# Fitting a nanobody to a Cohnella tail terminator

A proline, with its rigid, nonpolar ring, marks the loop just beyond a glutamate-bearing helix in the tail terminator from Cohnella. This helix and loop form the site for the nanobody studied here. All structures and binding outcomes below are computed, and none has been checked by experiment.

Target sequence, possibly one domain of the protein: MTTIFEVREAVIGTIGEAFPGMPILAEEIPQEQARPFFFVKDLPVVHSRIMGRRYVRSHSYEVQYFPSSIEGANQEILDVAERLTELLEQIRLGSGNLRGKGMRFETVEGVLRFMVTTDIHVFKTKEPVPLMGSASFKERVE

Starting nanobody: QVQLVESGGGLVQAGGSLRLSCAASGSTLSNYNVGWYRQAPGKQRELVAAITRRGSTNYADSVKGRFTLSRDNAKNTVYLQMNSLKPEDTAVYYCNVWYGTSYWGQGTQVTVSS

Predicted complex (target, then binder):
């Protein structure tokens, strides 16, 4: 089963491959962090039952970009936002891909805040046991 | 916590070479992306070279072909080989690592005389 950590690592890794040498933080921003850099914020994971044993686990992220200069960085921010939009349509996870969707962005106090969601489809199955069933957990990536 | 110690800086004549070392303790460097930054007096800190956890390297245009970044996992150390040094390479050089958060060393001075 694909873990919450693995999905986050896939998002961070996908960005890192497209922006070589760019720091990507996810836990805390040190006081004197050199620009430019990314900070990837985890948003709440949402579990939704679709039908029967079929569930969707939605992973959402806020990708923050701190541009090279504090002032006058609008073009830099827009260029990054366009690159993230194209890039995050396919989020590499092992030998496969997750689909990024629901993308939107805004600029707040000179920092790009880029939103993306990716879904993991999960199907709970019963394990075969004599006369008594038990559920097993299966996931399906779209 | 990761602690980083840079070494190998010093005074060198233009055209010379230095090798900077960044030794880590408290964690395994192979789990981190590593970057070398430099800061000249009165200037902003700038990225010089980086190596990702997967081993991909990136260099600033001003140092391409002259500087080489390498990683020695057995010694938990990253090196920056600096060849054909120029006076404009004079700066304090900082090691930086990031994965989740970022850690910085205290820096090592490199001075290139003409």
């Amino acid at each position: 089963m694909t873990t919450i950590f693995e999905v986050r690592e896939a998002v961070i890794g996908t960005i890192g491959e497209a922006f070589p040498g760019m720091p990507i933080l996810a836990e805390e921003i040190p006081q004197e962090q050199a620009r430019p850099f990314f900070f990837v914020k985890d948003l709440p994971v949402v579990h939704s039952r679709i039908m029967g044993r079929r569930y969707v686990r939605s992973h959402s992220y806020e990708v923050q970009y701190f541009p090279s200069s504090i002032e006058g960085a609008n073009q830099e921010i827009l260029d990054v936002a366009e690159r993230l939009t194209e890039l995050l349509e396919q989020i590499r996870l092992g030998s496969g891909n997750l689909r990024g969707k629901g993308m939107r962005f805004e600029t707040v106090e000179g920092v790009l805040r880029f939103m993306v969601t990716t879904d993991i489809h999960v199907f709970k199955t019963k394990e075969p046991v004599p006369l008594m069933g038990s559920a097993s957990f299966k996931e399906r990536v779209e | 916590q990761v602690q980083l110690v840079e070494s190998g800086g010093g005074l060198v004549q233009a055209g010379g070479s230095l090798r900077l070392s960044c030794a880590a303790s408290g964690s395994t460097l192979s789990n981190y992306n590593v970057g070398w930054y430099r800061q000249a007096p009165g200037k902003q800190r700038e990225l010089v070279a980086a190596i990702t956890r997967r081993g991909s390297t990136n260099y600033a245009d001003s140092v391409k072909g002259r500087f080489t970044l390498s990683r020695d996992n057995a010694k938990n150390t990253v090196y920056l080989q600096m060849n054909s040094l120029k006076p404009e390479d004079t700066a304090v050089y900082y090691c930086n690592v990031w994965y989740g958060t970022s850690y910085w060393g205290q820096g090592t001075q490199v001075t290139v005389s003409s």

Numbering runs sequentially along each chain, not by an antibody scheme. Mutations are always in the binder, and each variant is compared with the parent, the best design up to that point.

At the start, the binder's CDR2 loop forms salt bridges to the target's helix, from Arg53 to Glu9 and from Arg54 to Glu17. In CDR3, Trp98 lies along the target's loop from Gly21 to Leu25.

## CDR2 and CDR3 at the helix and loop

Q: The binder's Thr52, in CDR2, has no steady contact with the target. What follows from mutating threonine 52 to serine?

A: The variant is predicted to bind better and becomes the parent. Ser52 has no steady contact either, so contacts do not explain the gain. Losing a methyl group may let CDR2 settle more easily.

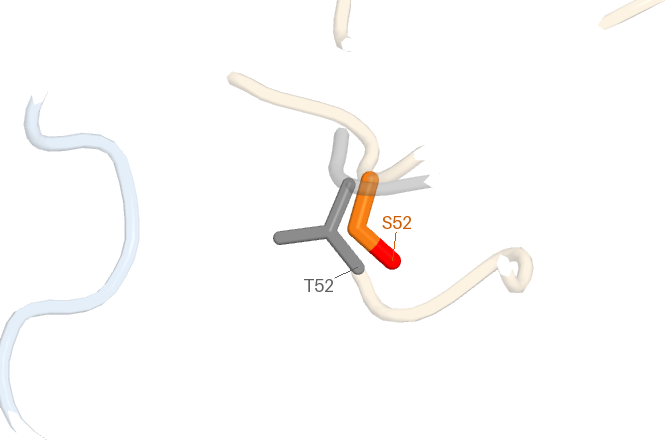
Threonine 52 to serine, with no target residue near enough to draw; close-ups show the old side chain in gray, the new in orange and target residues in blue. Here and below, any dashes link polar atoms that lie close in one sampled model; the description keeps to bonds found in a majority of the models.

Q: In CDR3, Tyr99 packs against the target's Glu9 and hydrogen-bonds to it. How does tyrosine 99 to phenylalanine fare?

A: It underperforms badly in silico and is dropped. No reliable binding pose emerges. Phenylalanine keeps the ring but lacks the hydroxyl, so this parent may depend on the bond to Glu9.

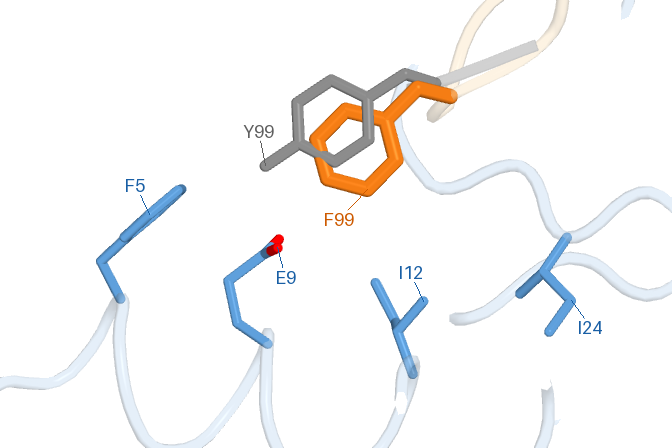
Tyrosine 99 to phenylalanine, overlaid on the parent's pose near target Phe5, Glu9, Ile12 and Ile24.

Q: Ser102 of CDR3 rests against the target's Leu25 and Pro30 and hydrogen-bonds to Gln33. What does serine 102 to glycine do?

A: Predicted binding is far worse, and the serine stays. The variant has no dependable placement. Glycine removes the hydroxyl and loosens the backbone, and either could unsettle CDR3.

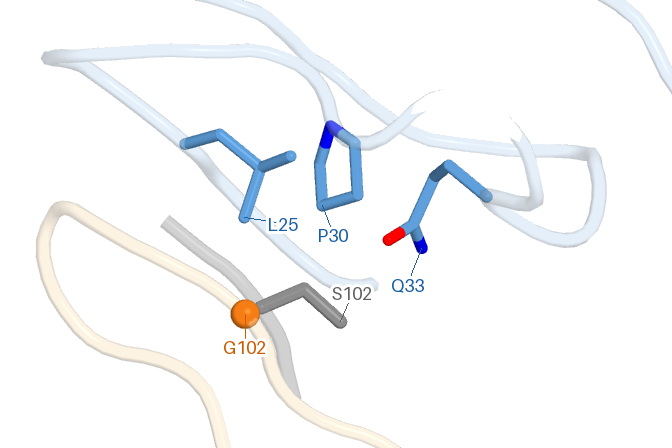
Serine 102 to glycine, overlaid on the parent's pose near target Leu25, Pro30 and Gln33.

Q: Ser56 of CDR2 makes no lasting contact with the target. What comes of serine 56 to glutamine?

A: This variant outperforms the parent in silico and replaces it. The longer side chain finds no steady partner here, leaving the gain unexplained.

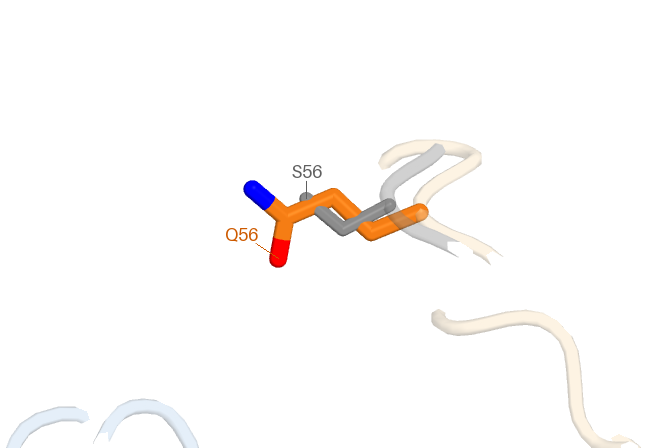
Serine 56 to glutamine, with no target residue near enough to draw.

Q: Gly100 of CDR3 hydrogen-bonds, backbone to backbone, with the target's Ala26 and Glu27. What happens with glycine 100 to aspartate?

A: The variant is predicted to bind much worse and is discarded. Its pose is uncertain. A side chain may disturb the close backbone pairing, and a negative charge near Glu27 could add repulsion.

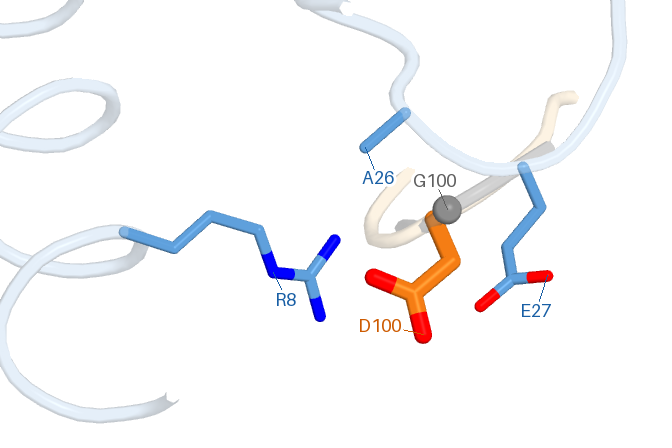
Glycine 100 to aspartate, with target Arg8, Ala26 and Glu27.

Q: Asn58 of CDR2 packs against the target's Pro20, while Asn96 of CDR3 only grazes Gln33. How do asparagine 58 to aspartate and asparagine 96 to threonine fare together?

A: The pair is predicted to bind better, and both mutations carry forward. Asp58 lies against Gly21 as well as Pro20, while Thr96 has no steady contact. Elsewhere, the binder's Trp104 gains packing against Glu32, and Ser102 leaves Leu25 and Pro30. A closer fit at the proline may help, but neither mutation can be credited separately.

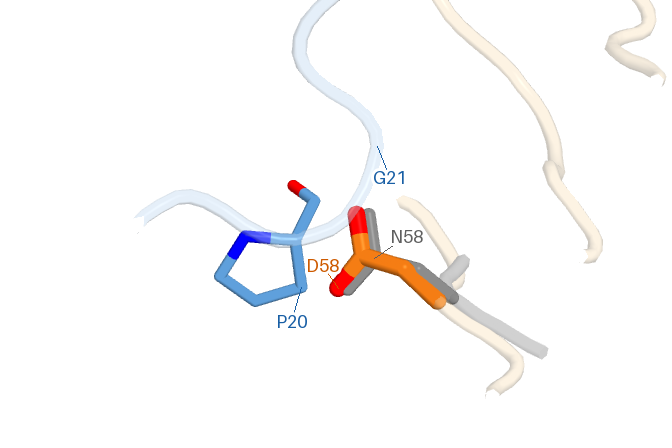
Asparagine 58 to aspartate, with target Pro20 and Gly21.

## CDR3 along the target's loop

Q: Ser102 now holds just its hydrogen bond to the target's Gln33. What is the effect of serine 102 to histidine?

A: It underperforms the parent by a wide margin in silico and is set aside. No convincing pose is found. Histidine can form hydrogen bonds, but its ring probably cannot do so in serine's space.

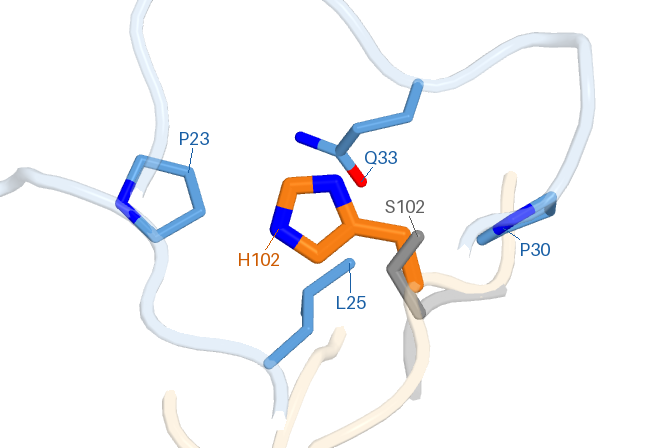
Serine 102 to histidine, overlaid on the parent's pose near target Pro23, Leu25, Pro30 and Gln33.

Q: With Gly100 paired to the backbone of the target's Ala26 and Glu27, how does glycine 100 to proline do?

A: Far worse binding is predicted, so glycine remains. The model retains backbone bonding and adds packing against Glu27. The binder's Trp98 and Tyr99 also gain packing, though Trp104 loses Glu32 and Gln33. These contacts do not clearly explain the loss; proline's rigid ring and missing amide hydrogen may strain the pairing.

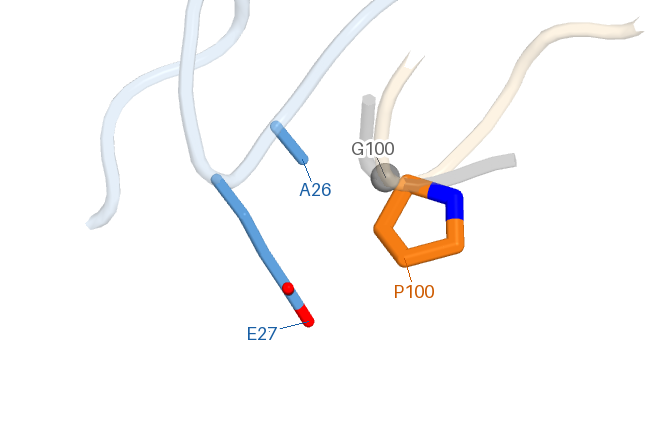
Glycine 100 to proline, with target Ala26 and Glu27.

Q: At the same backbone pairing with Ala26 and Glu27, what does glycine 100 to tryptophan bring?

A: The variant heavily underperforms in silico and is not kept. Yet Trp100 preserves the backbone bonds, packs against the target's Phe5, Ala26 and Glu27, and hydrogen-bonds to Glu9. Contacts alone cannot account for this. With aspartate and proline also faring poorly, the position probably needs a backbone shape or close approach that glycine allows best.

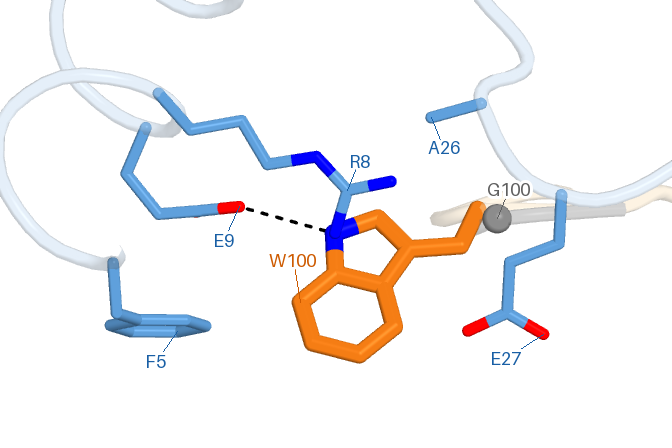
Glycine 100 to tryptophan, with target Phe5, Arg8, Glu9, Ala26 and Glu27.

Q: Ser102 still hydrogen-bonds to the target's Gln33. What results from serine 102 to tyrosine?

A: This variant is predicted to bind far worse, and the parent stands. It cannot be placed with confidence. Tyrosine has a hydroxyl, but at the end of a large ring. Alongside glycine and histidine, it suggests a need for a side chain both small and polar.

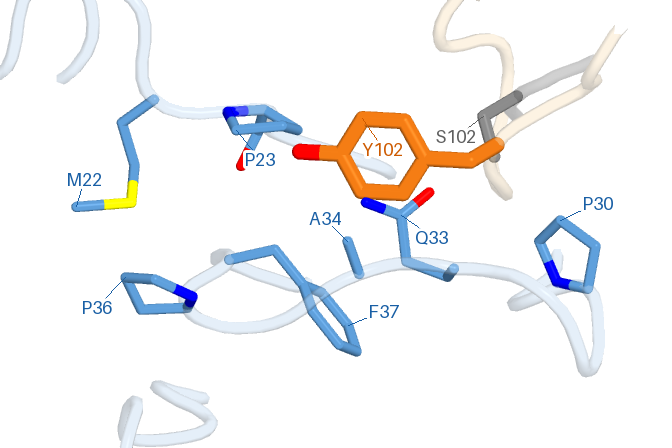
Serine 102 to tyrosine, overlaid on the parent's pose near target Pro23, Pro30, Gln33, Ala34 and their neighbors.

Q: Thr101 of CDR3 packs against the target's Glu28 and hydrogen-bonds to its backbone. How does threonine 101 to leucine compare?

A: Predicted binding is much worse, so threonine is retained. No trustworthy pose results. Leucine probably forfeits the hydrogen bond while setting a larger, greasy group beside an acidic stretch.

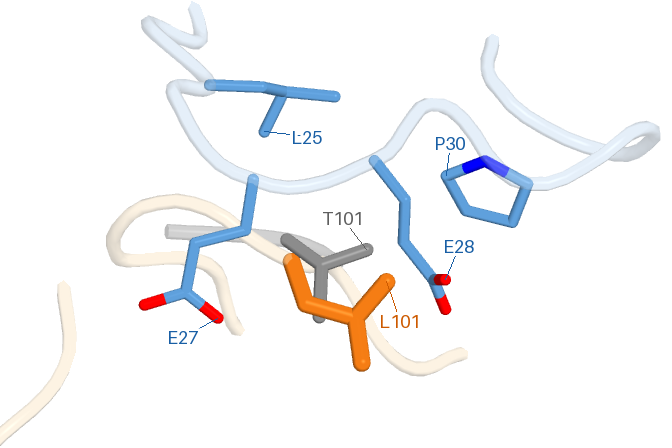
Threonine 101 to leucine, overlaid on the parent's pose near target Leu25, Glu27, Glu28 and Pro30.

## The helix face and the proline beside it

Q: Tyr99 still packs against and hydrogen-bonds to the target's Glu9. What does tyrosine 99 to phenylalanine do in a parent that now has Gln56, Asp58 and Thr96?

A: Here it outperforms the parent in silico and is carried forward. The pose shifts, and Phe99 packs against the helix at Glu9, Ile12 and Gly13. The binder's Asn33 gains hydrogen bonds to the backbone of Gly16 and Pro20, and Ser52 gains one to Glu17. Arg53 loses its salt bridge to Glu9, Trp98 leaves Leu25, and the binder's Tyr37 leaves Ala34.

This same mutation fared badly before. The intervening mutations may have opened a pose in which a nonpolar ring against the helix is worth more than the hydroxyl's bond.

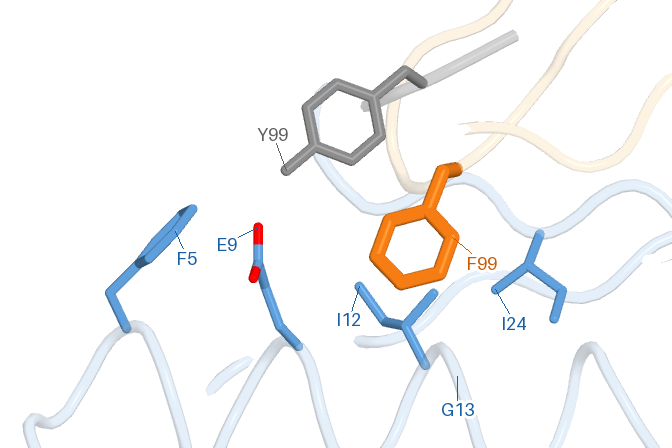
Tyrosine 99 to phenylalanine, with target Phe5, Glu9, Ile12, Gly13 and Ile24.

Q: Arg53 of CDR2 now hydrogen-bonds through its backbone to the target's Glu17. What follows from arginine 53 to lysine?

A: The variant is predicted to bind much worse and is abandoned. It has no reliable pose. Lysine keeps both the charge and the backbone, so the known contact does not explain the loss. Arginine's flat, branched tip may help shape CDR2.

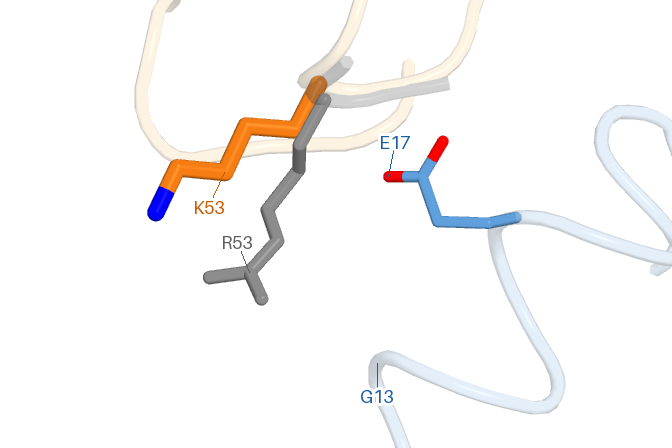
Arginine 53 to lysine, overlaid on the parent's pose near target Gly13 and Glu17.

Q: Asn33 of CDR1 hydrogen-bonds to the target's backbone at Gly16 and Pro20, and Gly55 of CDR2 just brushes Glu17. How do asparagine 33 to phenylalanine and glycine 55 to asparagine fare together?

A: They underperform severely in silico, and neither is kept. The placement is uncertain. Phenylalanine cannot make the amide's hydrogen bonds, and asparagine may distort the CDR2 turn, but their effects cannot be separated.

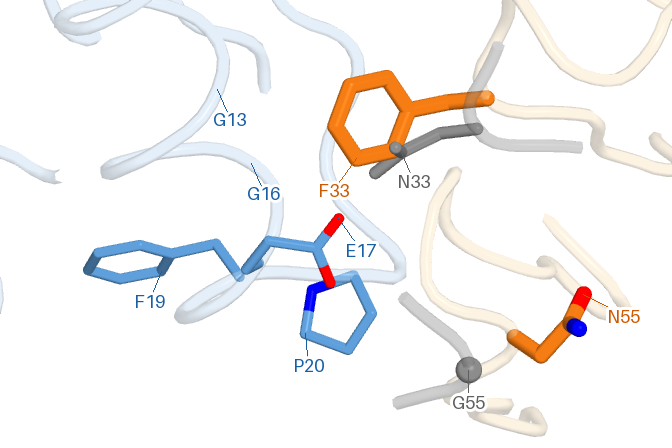
Asparagine 33 to phenylalanine and glycine 55 to asparagine, with target Gly13, Gly16, Glu17, Phe19 and Pro20.

Q: Phe99 lies against the target's Glu9, Ile12 and Gly13. What comes of phenylalanine 99 to tryptophan?

A: Binding is predicted to be far worse, so phenylalanine stays. No credible pose appears. The space against the helix, which has held tyrosine and phenylalanine, may be too tight for a double ring.

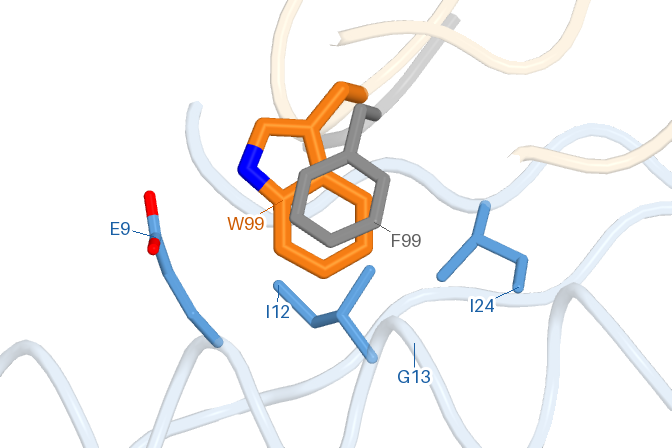
Phenylalanine 99 to tryptophan, overlaid on the parent's pose near target Glu9, Ile12, Gly13 and Ile24.

Q: Gln56 has come to rest against the target's Pro20. What does glutamine 56 to threonine do?

A: The variant roughly matches the parent in silico, and Gln56 is kept. Thr56 also packs against Pro20, suggesting that either side chain offers enough carbon surface to meet the ring.

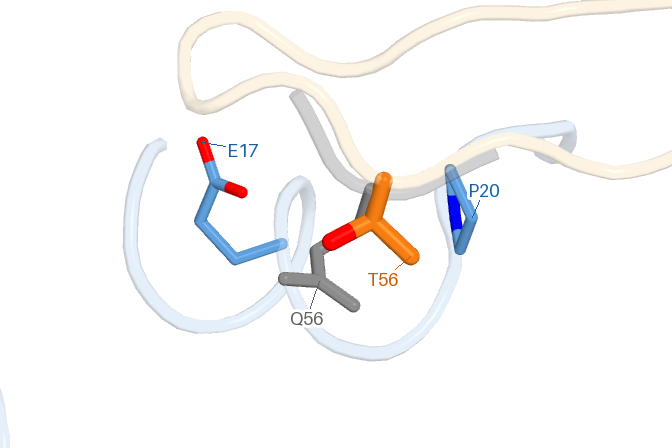
Glutamine 56 to threonine, with target Glu17 and Pro20.

Q: Gly55 makes only a glancing contact with the target's Glu17. How does glycine 55 to threonine fare?

A: It is predicted to bind much worse and is dropped. Thr55 has no steady contact, and losing so faint a touch hardly explains the result. The turn may require backbone angles that branched threonine resists.

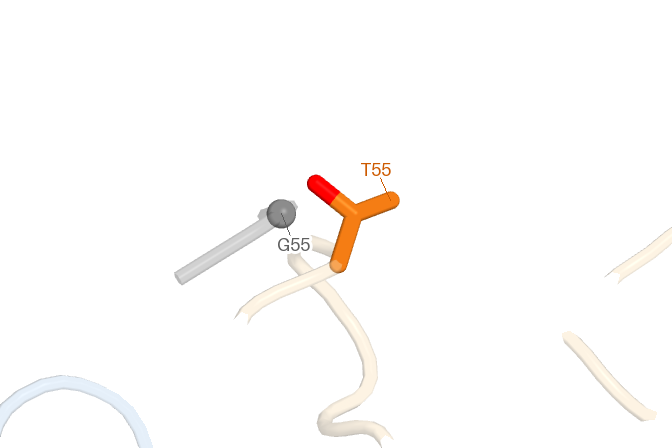
Glycine 55 to threonine, with no target residue near enough to draw.

Q: Arg54 of CDR2 hydrogen-bonds through its backbone to the target's Glu17 and packs against both Glu17 and the like-charged Arg92. Gly55 skims Glu17. What results from arginine 54 to glycine with glycine 55 to asparagine?

A: The pair greatly underperforms in silico, leaving the parent in place. No dependable pose is found. Any relief of repulsion from Arg92 may be outweighed by lost packing or an altered turn. Neither mutation is tested alone, so the cause remains open.

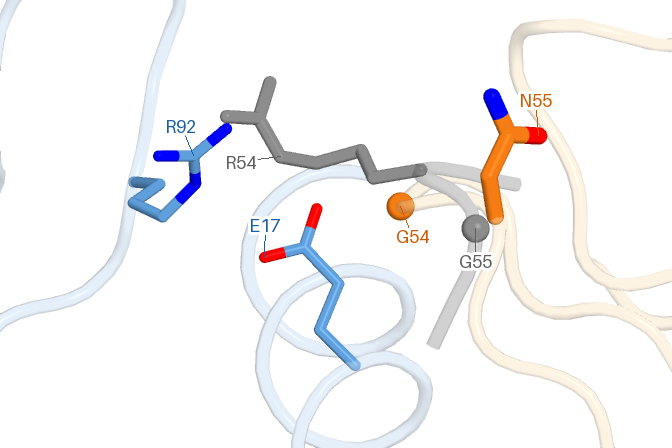
Arginine 54 to glycine and glycine 55 to asparagine, with target Glu17 and Arg92.

## What this target wants

The best design carries threonine 52 to serine, serine 56 to glutamine, asparagine 58 to aspartate, asparagine 96 to threonine and tyrosine 99 to phenylalanine. It is predicted to bind far better than the start, with a confidently modelled interface.

Its sequence: QVQLVESGGGLVQAGGSLRLSCAASGSTLSNYNVGWYRQAPGKQRELVAAISRRGQTDYADSVKGRFTLSRDNAKNTVYLQMNSLKPEDTAVYYCTVWFGTSYWGQGTQVTVSS

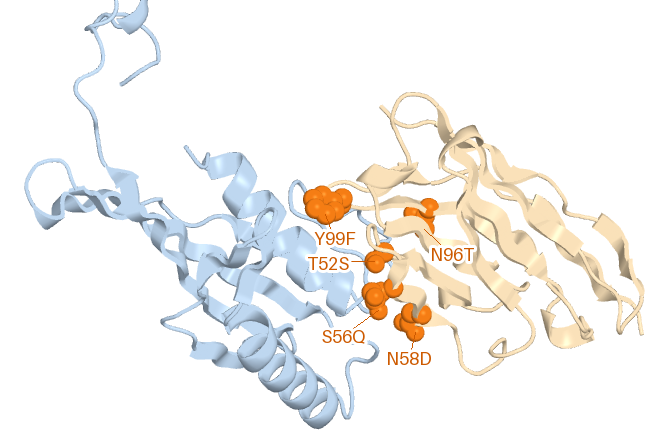
The whole final complex, with the target pale blue, the binder pale orange and side chains that differ from the start as orange spheres.

At the target's helix, the predictions favor the binder's Phe99 against Glu9, Ile12 and Gly13, though only once the surrounding design supports it. The target's Glu17 takes hydrogen bonds from the small Ser52 and from the backbone of Arg53 and Arg54, while Asn33 supplies an amide for the target's backbone at Gly16 and Pro20.

At the target's loop, Pro20 is covered by the binder's Ser52, Asp58 and either glutamine or threonine at 56. Leu47 meets Gly21, and the broad ring of Trp98 spans Gly21 to Ile24, although neither binder residue is varied. Gly100 pairs with the target's backbone at Ile24, Ala26 and Glu27.

The predictions favor keeping arginine at 53 and glycine at 55 and 100. They also favor small hydroxyl side chains at 101 and 102, judging from variants made before the pose shifts. They disfavor a double ring at 99 and added bulk at 100 to 102, even where it creates new contacts.